# A nanobody against a bacterial ferredoxin, step by step

The target was a (2Fe-2S) ferredoxin from Pseudomonadota, a member of a family of small iron-sulfur proteins that carry electrons. The site was a helical stretch and the loops around it, where acidic side chains lay beside hydrophobic ones.

Target sequence: MGNLHVTMTDIDGVKHEFPDVEEGVSLMELGRSRGVAGIMGDCGGGCACATCHVYVAADWWNEVGEPDDVEFAMLDMVADVMKDTSRLGCQIKMNGNLDGLEVTVAPASGY

Starting nanobody: EVQVVESGGGLVQPGGSLRLSCAASGFTFQTFPSIMAWYRQAPGNQHERVAIINDSGIKKYRDSVKGRFTISRDNAKNTGYLQMNSLKSEDTAVYYCATVFPTDPLGFLFDEYWGQGTQVTVSS

Predicted structure:
């Protein structure tokens, strides 16, 4: 039974609040479970095709941290919409330091 | 096999400059890396990423080197560079180049390949 909170604003501007998130659940899993517009999570390698691209709210960047080298390579697939706050949602797993996390689903690349 | 070789390290005075080079070679499904990154490790410390550049030319830097170090790449030569200016004693470390290449033809899986490191020593 989780008590972590996250807010996702989807590509249509709709805010989705997740008030009972368990530790270890990824943002991709949450978005897919509720059908958040812009989160697919369906590619064969999980987030390898960048279908869970989000922008992390600036106030949360230090807690979320930088993408690792492999994630940064995968983000090249969405370079046209990539920002300094870009992360792949499958790589962000909820924990106590992220309670209250805010993200915005990024627009699709020219997919 | 992908092979990574660094060069350009040495002894330099505080305030000086060095340019590190990273040459990647070997077989993959693409002829250039998706990522080139520079890491460093001083004795007794953990590895830390100093700079990274992707194929699109997007760069990220560690705060402590921002404005002093510049990462770049030349895909035609399969070579990356780290220009280090205004060097400080705290930049003394072994510098490692890391490259990321896809391991499948569709580009879904990746491996990271590391060089042996090059010593940079900043001492008055």
């Amino acid at each position: 039974m989780g008590n972590l909170h996250v807010t996702m604003t989807d590509i249509d501007g709709v805010k989705h609040e997740f008030p009972d998130v368990e530790e270890g659940v990824s943002l991709m899993e949450l978005g897919r479970s509720r059908g958040v517009a812009g989160i697919m999570g369906d590619c064969g390698g999980g987030c390898a095709c960048a279908t869970c691209h989000v922008y992390v709210a600036a106030d949360w960047w230090n807690e979320v941290g930088e993408p690792d080298d492999v994630e940064f390579a995968m983000l090249d697939m969405v370079a046209d919409v990539m920002k300094d706050t870009s992360r792949l949602g499958c790589q962000i797993k909820m924990n106590g330091n992220l309670d209250g996390l805010e993200v915005t689903v990024a627009p699709a690349s020219g997919y | 096999e992908v092979q990574v070789v660094e060069s350009g390290g040495g002894l330099v005075q505080p305030g000086g400059s060095l340019r590190l080079s990273c040459a990647a070679s070997g077989f993959t499904f693409q002829t250039f890396p998706s990522i080139m990154a520079w890491y460093r490790q001083a004795p007794g410390n953990q590895h830390e990423r100093v700079a990274i550049i992707n194929d699109s030319g997007i760069k990220k830097y560690r705060d402590s080197v921002k404005g002093r170090f510049t990462i770049s790449r030349d895909n035609a030569k399969n070579t990356g560079y780290l220009q280090m200016n205004s060097l400080k004693s705290e930049d003394t470390a072994v510098y490692y180049c890391a490259t990321v290449f896809p391991t499948d033809p569709l580009g879904f899986l990746f491996d990271e390949y590391w060089g042996q490191g090059t010593q940079v020593t900043v001492s008055s």

All structures and binding outcomes here were computed predictions, with no experiment behind them. Residues were numbered sequentially along each chain, without an antibody numbering scheme.

In the starting model, the binder used its three variable loops, CDR1 to CDR3, and part of its framework. Framework residues Y39 and R49 met target D69, while I35 in CDR1 lay against target F72 and A73. CDR2 reached target E66, F72 and D76, and F110 in CDR3 covered target V70, A73 and M74. At each step, a script made one or more replacements in the best design so far, called the parent sequence, and the result was compared with that parent.

## The loops along the target helix

With S34Y+N54R+F110Y installed, the binder was predicted to be far inferior. In the parent, S34 in CDR1 had grazed target A73, N54 in CDR2 had rested on target F72 and D76, and F110 had covered the hydrophobic patch. The variant could not be placed reliably on the target. All three side chains had grown, so crowding was plausible, but none could be singled out.

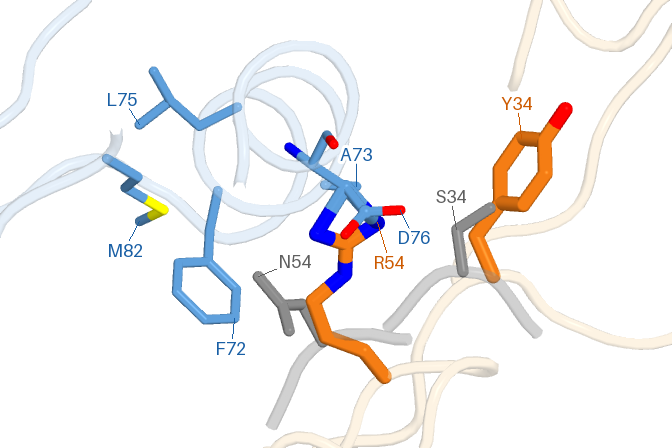
N54R and S34Y near target F72, A73 and D76, with old side chains in gray, new ones in orange and target residues in blue. Here and below, any dashes link polar atoms that lie close in one sampled model; the description keeps to bonds found in a majority of the models.

N54T+V100Y+F110L left the nanobody a much weaker binder in the prediction. Besides altering the neighbor of target F72 and D76, this step put a large ring where V100 in CDR3 had met target D69, and removed the ring over target V70, A73 and M74. No dependable binding arrangement emerged, so there were no new contacts to interpret.

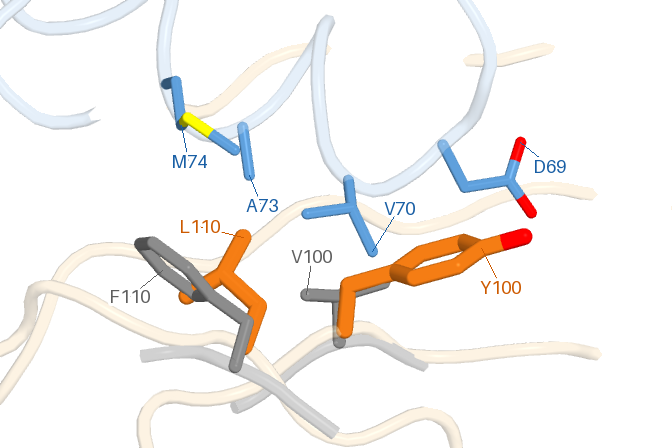
F110L and V100Y, laid onto the parent's pose, beside target D69, V70, A73 and M74.

According to the prediction, I35N+S56K+F108V made the binder far worse at holding the target. N35 gained a hydrogen bond to the backbone of target D69 but lost isoleucine's packing against A73. In CDR2, S56 had hydrogen-bonded to target D76 through both backbone and side chain, whereas K56 only brushed it, despite the complementary charge. In CDR3, V108 kept little of the phenylalanine's contact with target A48, and binder I58 also slipped off target M82. Any of these losses could have contributed.

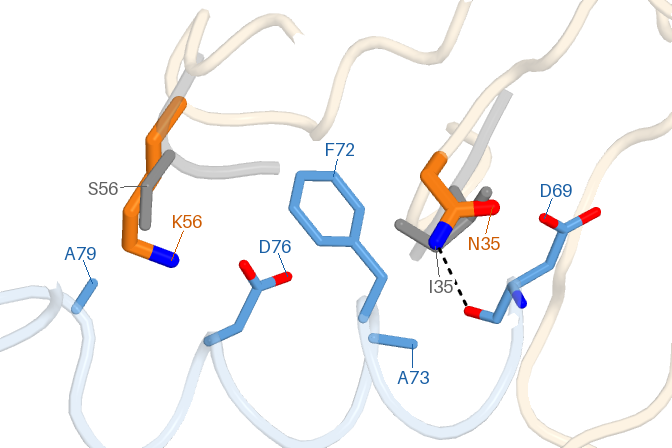
I35N and S56K with target D69, F72, A73, D76 and A79.

Under S34I+I35Y+S56R, predicted affinity for the target went down sharply. Larger side chains replaced those next to target F72 and A73, as well as the serine bonded to target D76. The modelled complex was too uncertain to read, though a lack of room along the helix was one possible cause. The starting design remained the parent sequence.

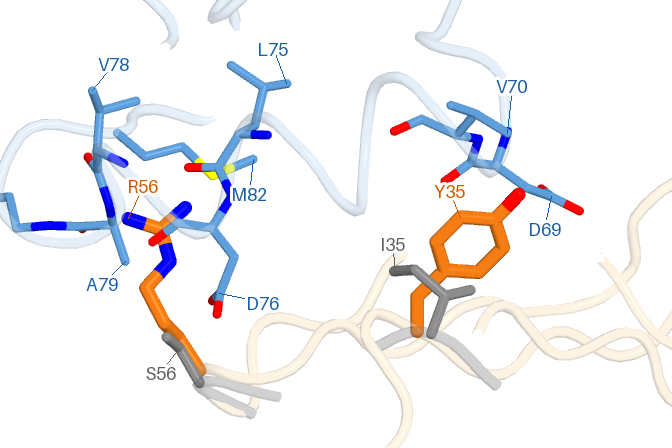
I35Y and S56R, superimposed on the parent's pose, with target residues including D69, V70, D76 and A79.

Swapping in N54S+P102R+F108G gave a binder predicted to be stronger. S54 kept the asparagine's packing against target F72 and D76 and added a hydrogen bond to D76, while binder D55 no longer sat close to that like charge. In CDR3, R102 lightly touched target M77 where proline had made no steady contact, and G108 gave up the packing against target A48. A short hydroxyl side chain suits a nearby carboxylate, which may explain the gain, although N54S was never tested alone. All three replacements were carried forward.

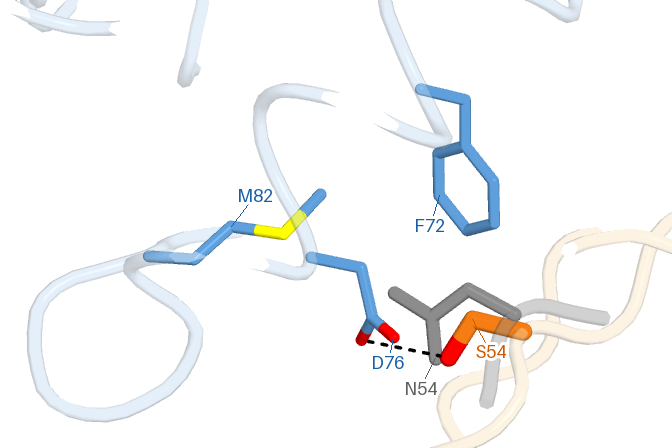
N54S beside target F72, D76 and M82.

## The surface facing target D69

With A37D, affinity for the target was expected to decrease greatly. Binder A37, at the end of CDR1, had been just within reach of target D69, and the variant had no credible docked position. A new carboxylate so near D69 would probably have been repelled, and it might also have disturbed the nanobody's own packing.

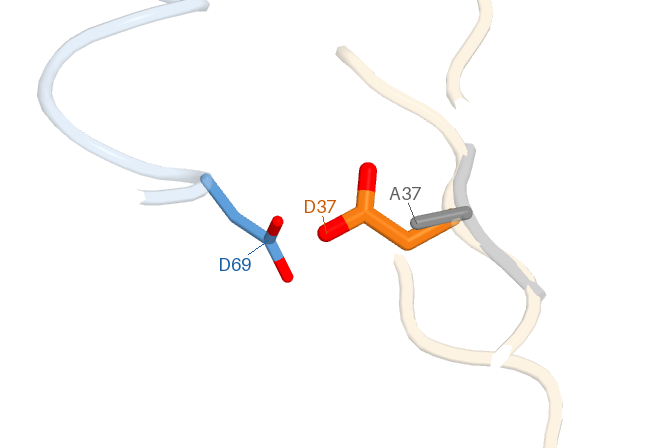
A37D, laid onto the parent's pose, opposite target D69.

Once A98S was installed, the binder proved inferior in the model. This position, at the base of CDR3, only skimmed target D69 as either alanine or serine. Elsewhere, binder R102 settled against target M77 and binder E112 lost its packing against D69. These shifts did not clearly explain the decline.

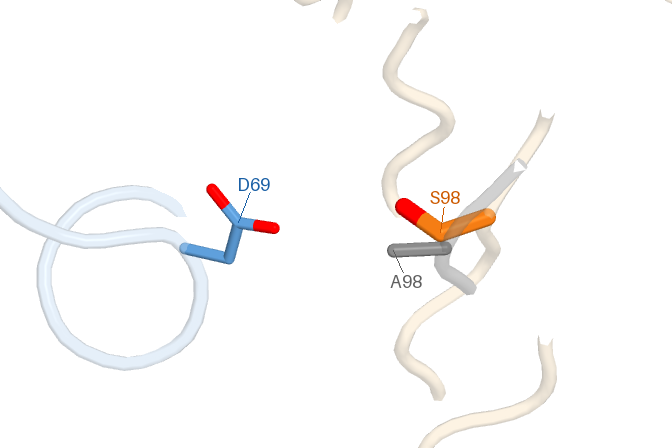
A98S near target D69.

A37G left a binder predicted to be much weaker. Glycine lost alanine's faint contact with target D69, and binder I52 stopped packing against that residue too. Taken with A37D, this suggested that the position needed a small, uncharged side chain, perhaps because the methyl group supported its neighbors or kept the backbone less flexible.

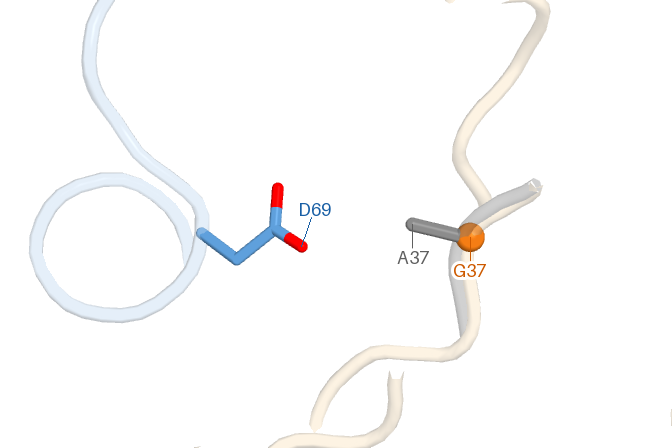
A37G near target D69.

## The hydrophobic center and its acidic borders

By the prediction, I35M+K60I+F110M made the binder much worse at gripping the target. K60 in CDR2 had formed a salt bridge with target E66 and a hydrogen bond to the backbone of target D84; isoleucine packed nearby but could supply neither. M110 retained target A73 and M74 while losing V70 and M77, both covered by F110 in this parent. M35 extended its reach to target D76, and binder D55 again approached that like charge. The lost polar bonds and reduced hydrophobic cover were both likely costs.

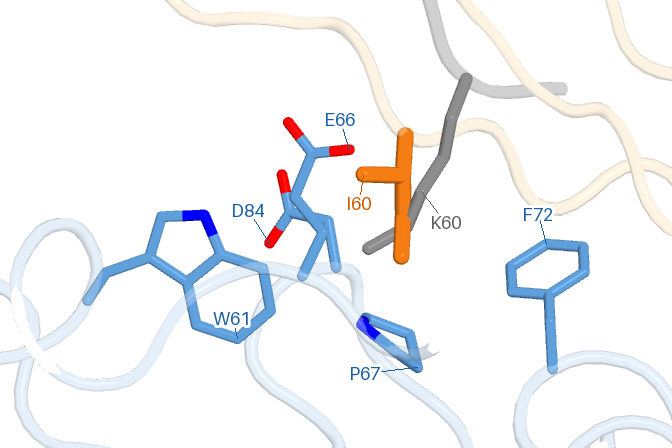
K60I among target W61, E66, P67, F72 and D84.

Under A98R, computed affinity went down. Where alanine had hardly reached target D69, arginine packed against it and formed a salt bridge, and the like-charge contact between binder E112 and D69 disappeared. However, binder V100 and E112 both lost their packing there, and binder D55 moved close to target D76. The long side chain seemed to disrupt more than its salt bridge repaid.

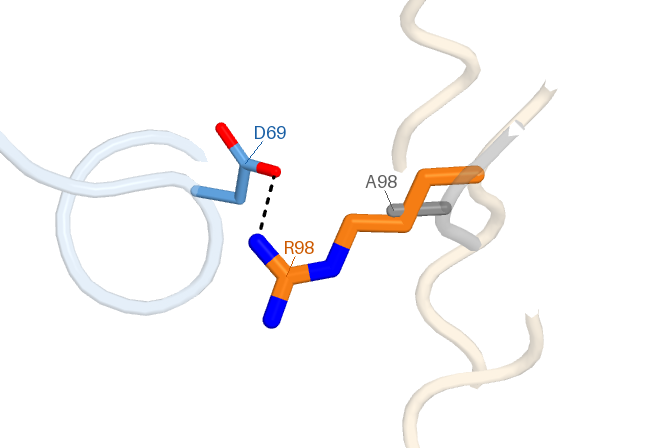
A98R next to target D69.

With S56G swapped in, the nanobody ended up a weaker predicted binder. Both the side-chain and backbone hydrogen bonds to target D76 vanished, and binder I58 lost its packing against target A79. Because this replacement came alone, it was good evidence that the serine mattered, probably by bonding to the carboxylate and steadying this turn of CDR2.

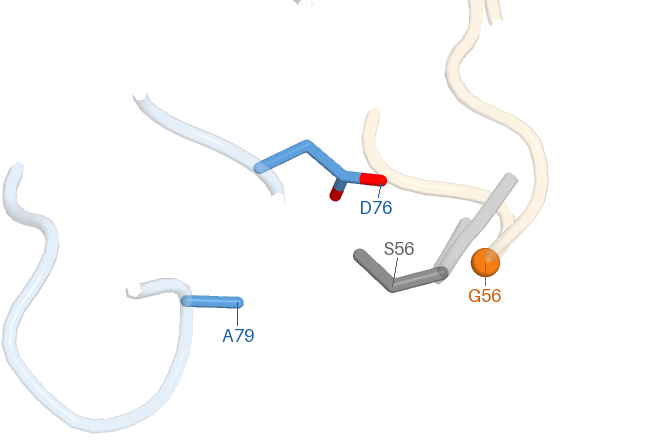
S56G with target D76 and A79.

In the case of S56K+K60Y+G108L, affinity was predicted to fall steeply. The step removed the serine bonded to target D76 and the lysine paired with target E66, and added bulk near target A48. No trustworthy complex was obtained, so the loss of those polar anchors remained only a likely explanation.

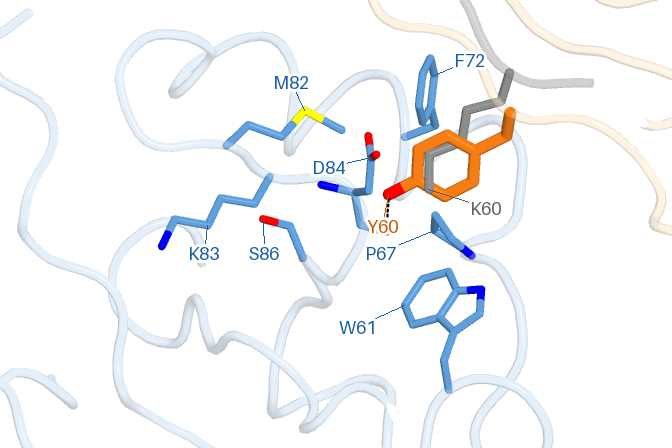
K60Y with target residues including W61, P67, F72 and D84.

With I35V in place, the binder was predicted to be superior. Valine lay against target F72 and A73 just as isoleucine had, so the contacts alone did not explain the gain. It is one carbon smaller but still branched and hydrophobic, and may have fitted more comfortably against the helix. V35 joined the parent sequence.

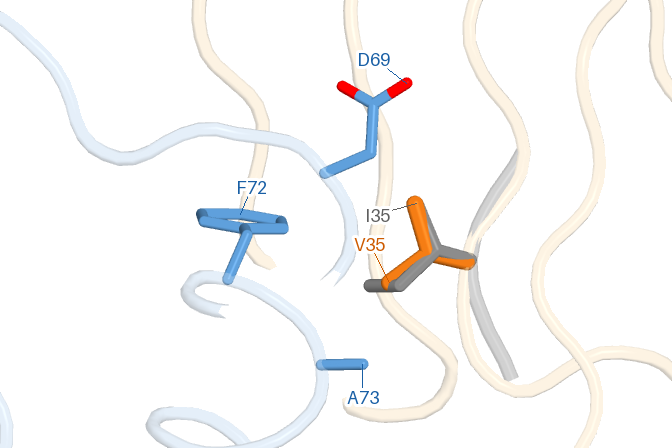
I35V facing target D69, F72 and A73.

D55K+R102Y+F110V left the binder far weaker by prediction. K55 in CDR2, like the aspartate before it, scarcely met target D76. V110 held only target V70, whereas phenylalanine had also covered A73, M74 and M77. Y102 packed against target V70, A73 and M74, well beyond the arginine's light touch on M77. Binder P33 and V35 gained contacts too, while E112 lost its packing against target D69. The added contacts apparently could not substitute for F110, though its role was not isolated.

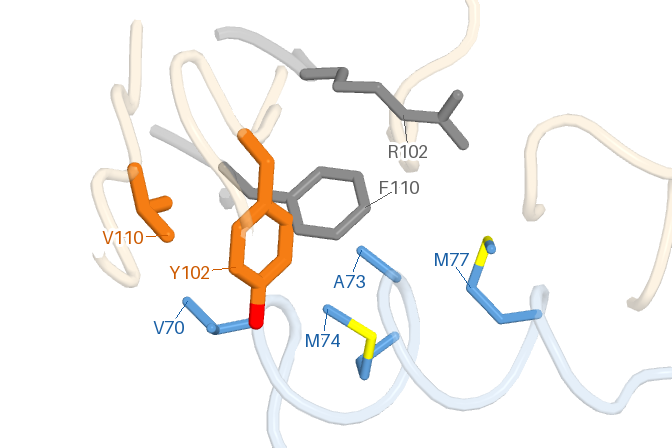
F110V and R102Y over target V70, A73, M74 and M77.

According to the model, I52R+S56D+G108D made the binder far worse at holding on. I52 in CDR2 had packed against target D69 and F72, S56 had bonded to target D76, and G108 had lain near target A48, M74 and M77. The variant's placement was unresolved. Charges beside hydrophobic surfaces and an aspartate facing D76 were all plausible liabilities.

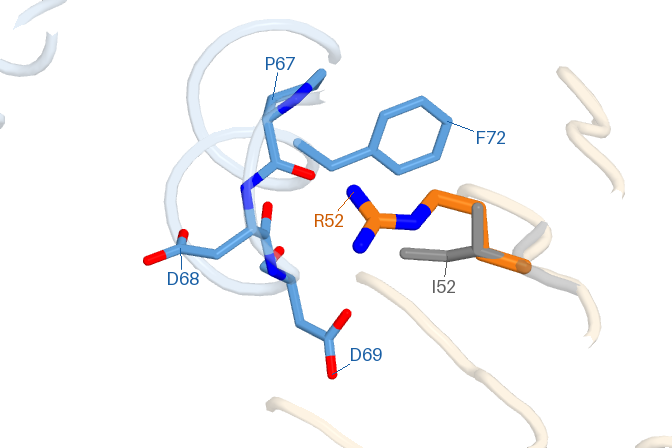
I52R, superimposed on the parent's pose, with target P67, D68, D69 and F72.

Under V35F, modelled affinity dropped a long way. Valine had fitted against target F72 and A73, but with phenylalanine no convincing complex formed. The ring was probably too large for the space, in keeping with the preference for valine over isoleucine.

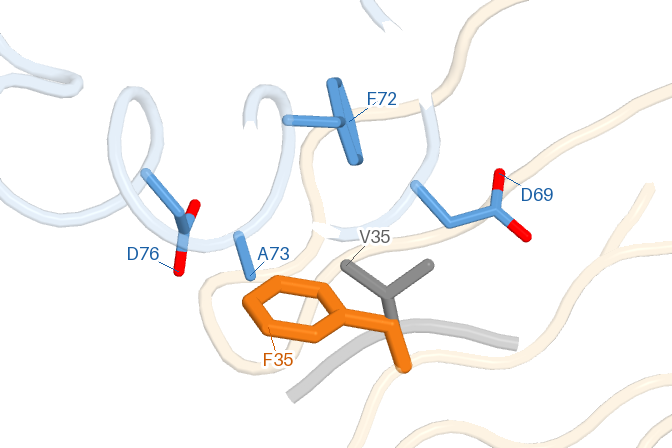
V35F, laid onto the parent's pose, among target D69, F72, A73 and D76.

Swapping in V35A+T103S+E112Q produced a binder expected to be weaker. A35 kept target A73 but lost F72. In CDR3, position 103 made no steady contact before or after, and Q112 exchanged glutamate's packing and like-charge contact with target D69 for a hydrogen bond. Binder F32 gained target D76 and M77, while F110 lost M77. Alanine may have been too small, but the accompanying replacements left that uncertain.

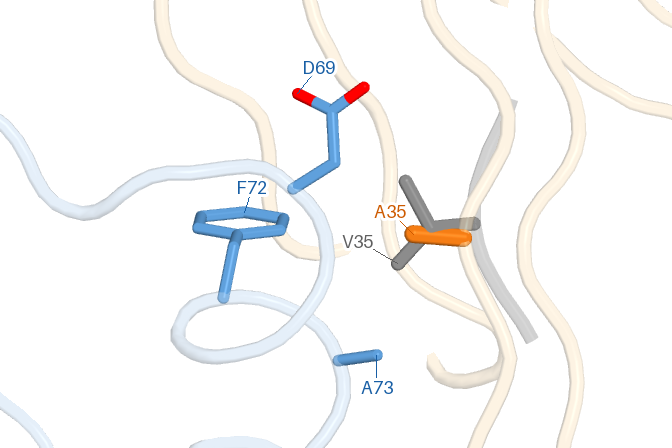
V35A with target D69, F72 and A73.

## The interface as a whole

The best design carried I35V+N54S+P102R+F108G. It was predicted to bind far better than the starting nanobody, although confidence in its modelled interface was only moderate.

Final sequence: EVQVVESGGGLVQPGGSLRLSCAASGFTFQTFPSVMAWYRQAPGNQHERVAIISDSGIKKYRDSVKGRFTISRDNAKNTGYLQMNSLKSEDTAVYYCATVFRTDPLGGLFDEYWGQGTQVTVSS

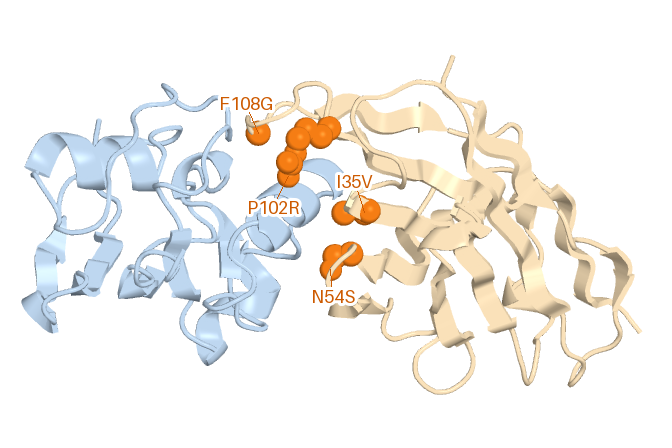
The whole final complex, with the target in pale blue, the binder in pale orange and the side chains that differ from the start as orange spheres.

The predictions favored a binder with closely fitted hydrophobic side chains along the target helix: valine at 35 against F72 and A73, isoleucines at 52 and 58 around F72, and phenylalanine at 110 over V70, A73, M74 and M77. The target's acids were best served by well-placed polar partners, namely serines at 54 and 56 for D76, lysine at 60 for E66, and the unvaried Y39 and R49 for D69. Alanine was preferred to the alternatives tried at binder positions 37 and 98, while the separate value of R102 and G108 stayed unknown.

The predictions argued against an aromatic ring at 35, an acid or glycine at 37, and the removal of serine at 56. Less directly, they also discouraged replacing K60 or F110. Even on this acidic site, an added positive charge did not ensure better predicted binding, and the favored designs preserved the packing and hydrogen bonds along the helix.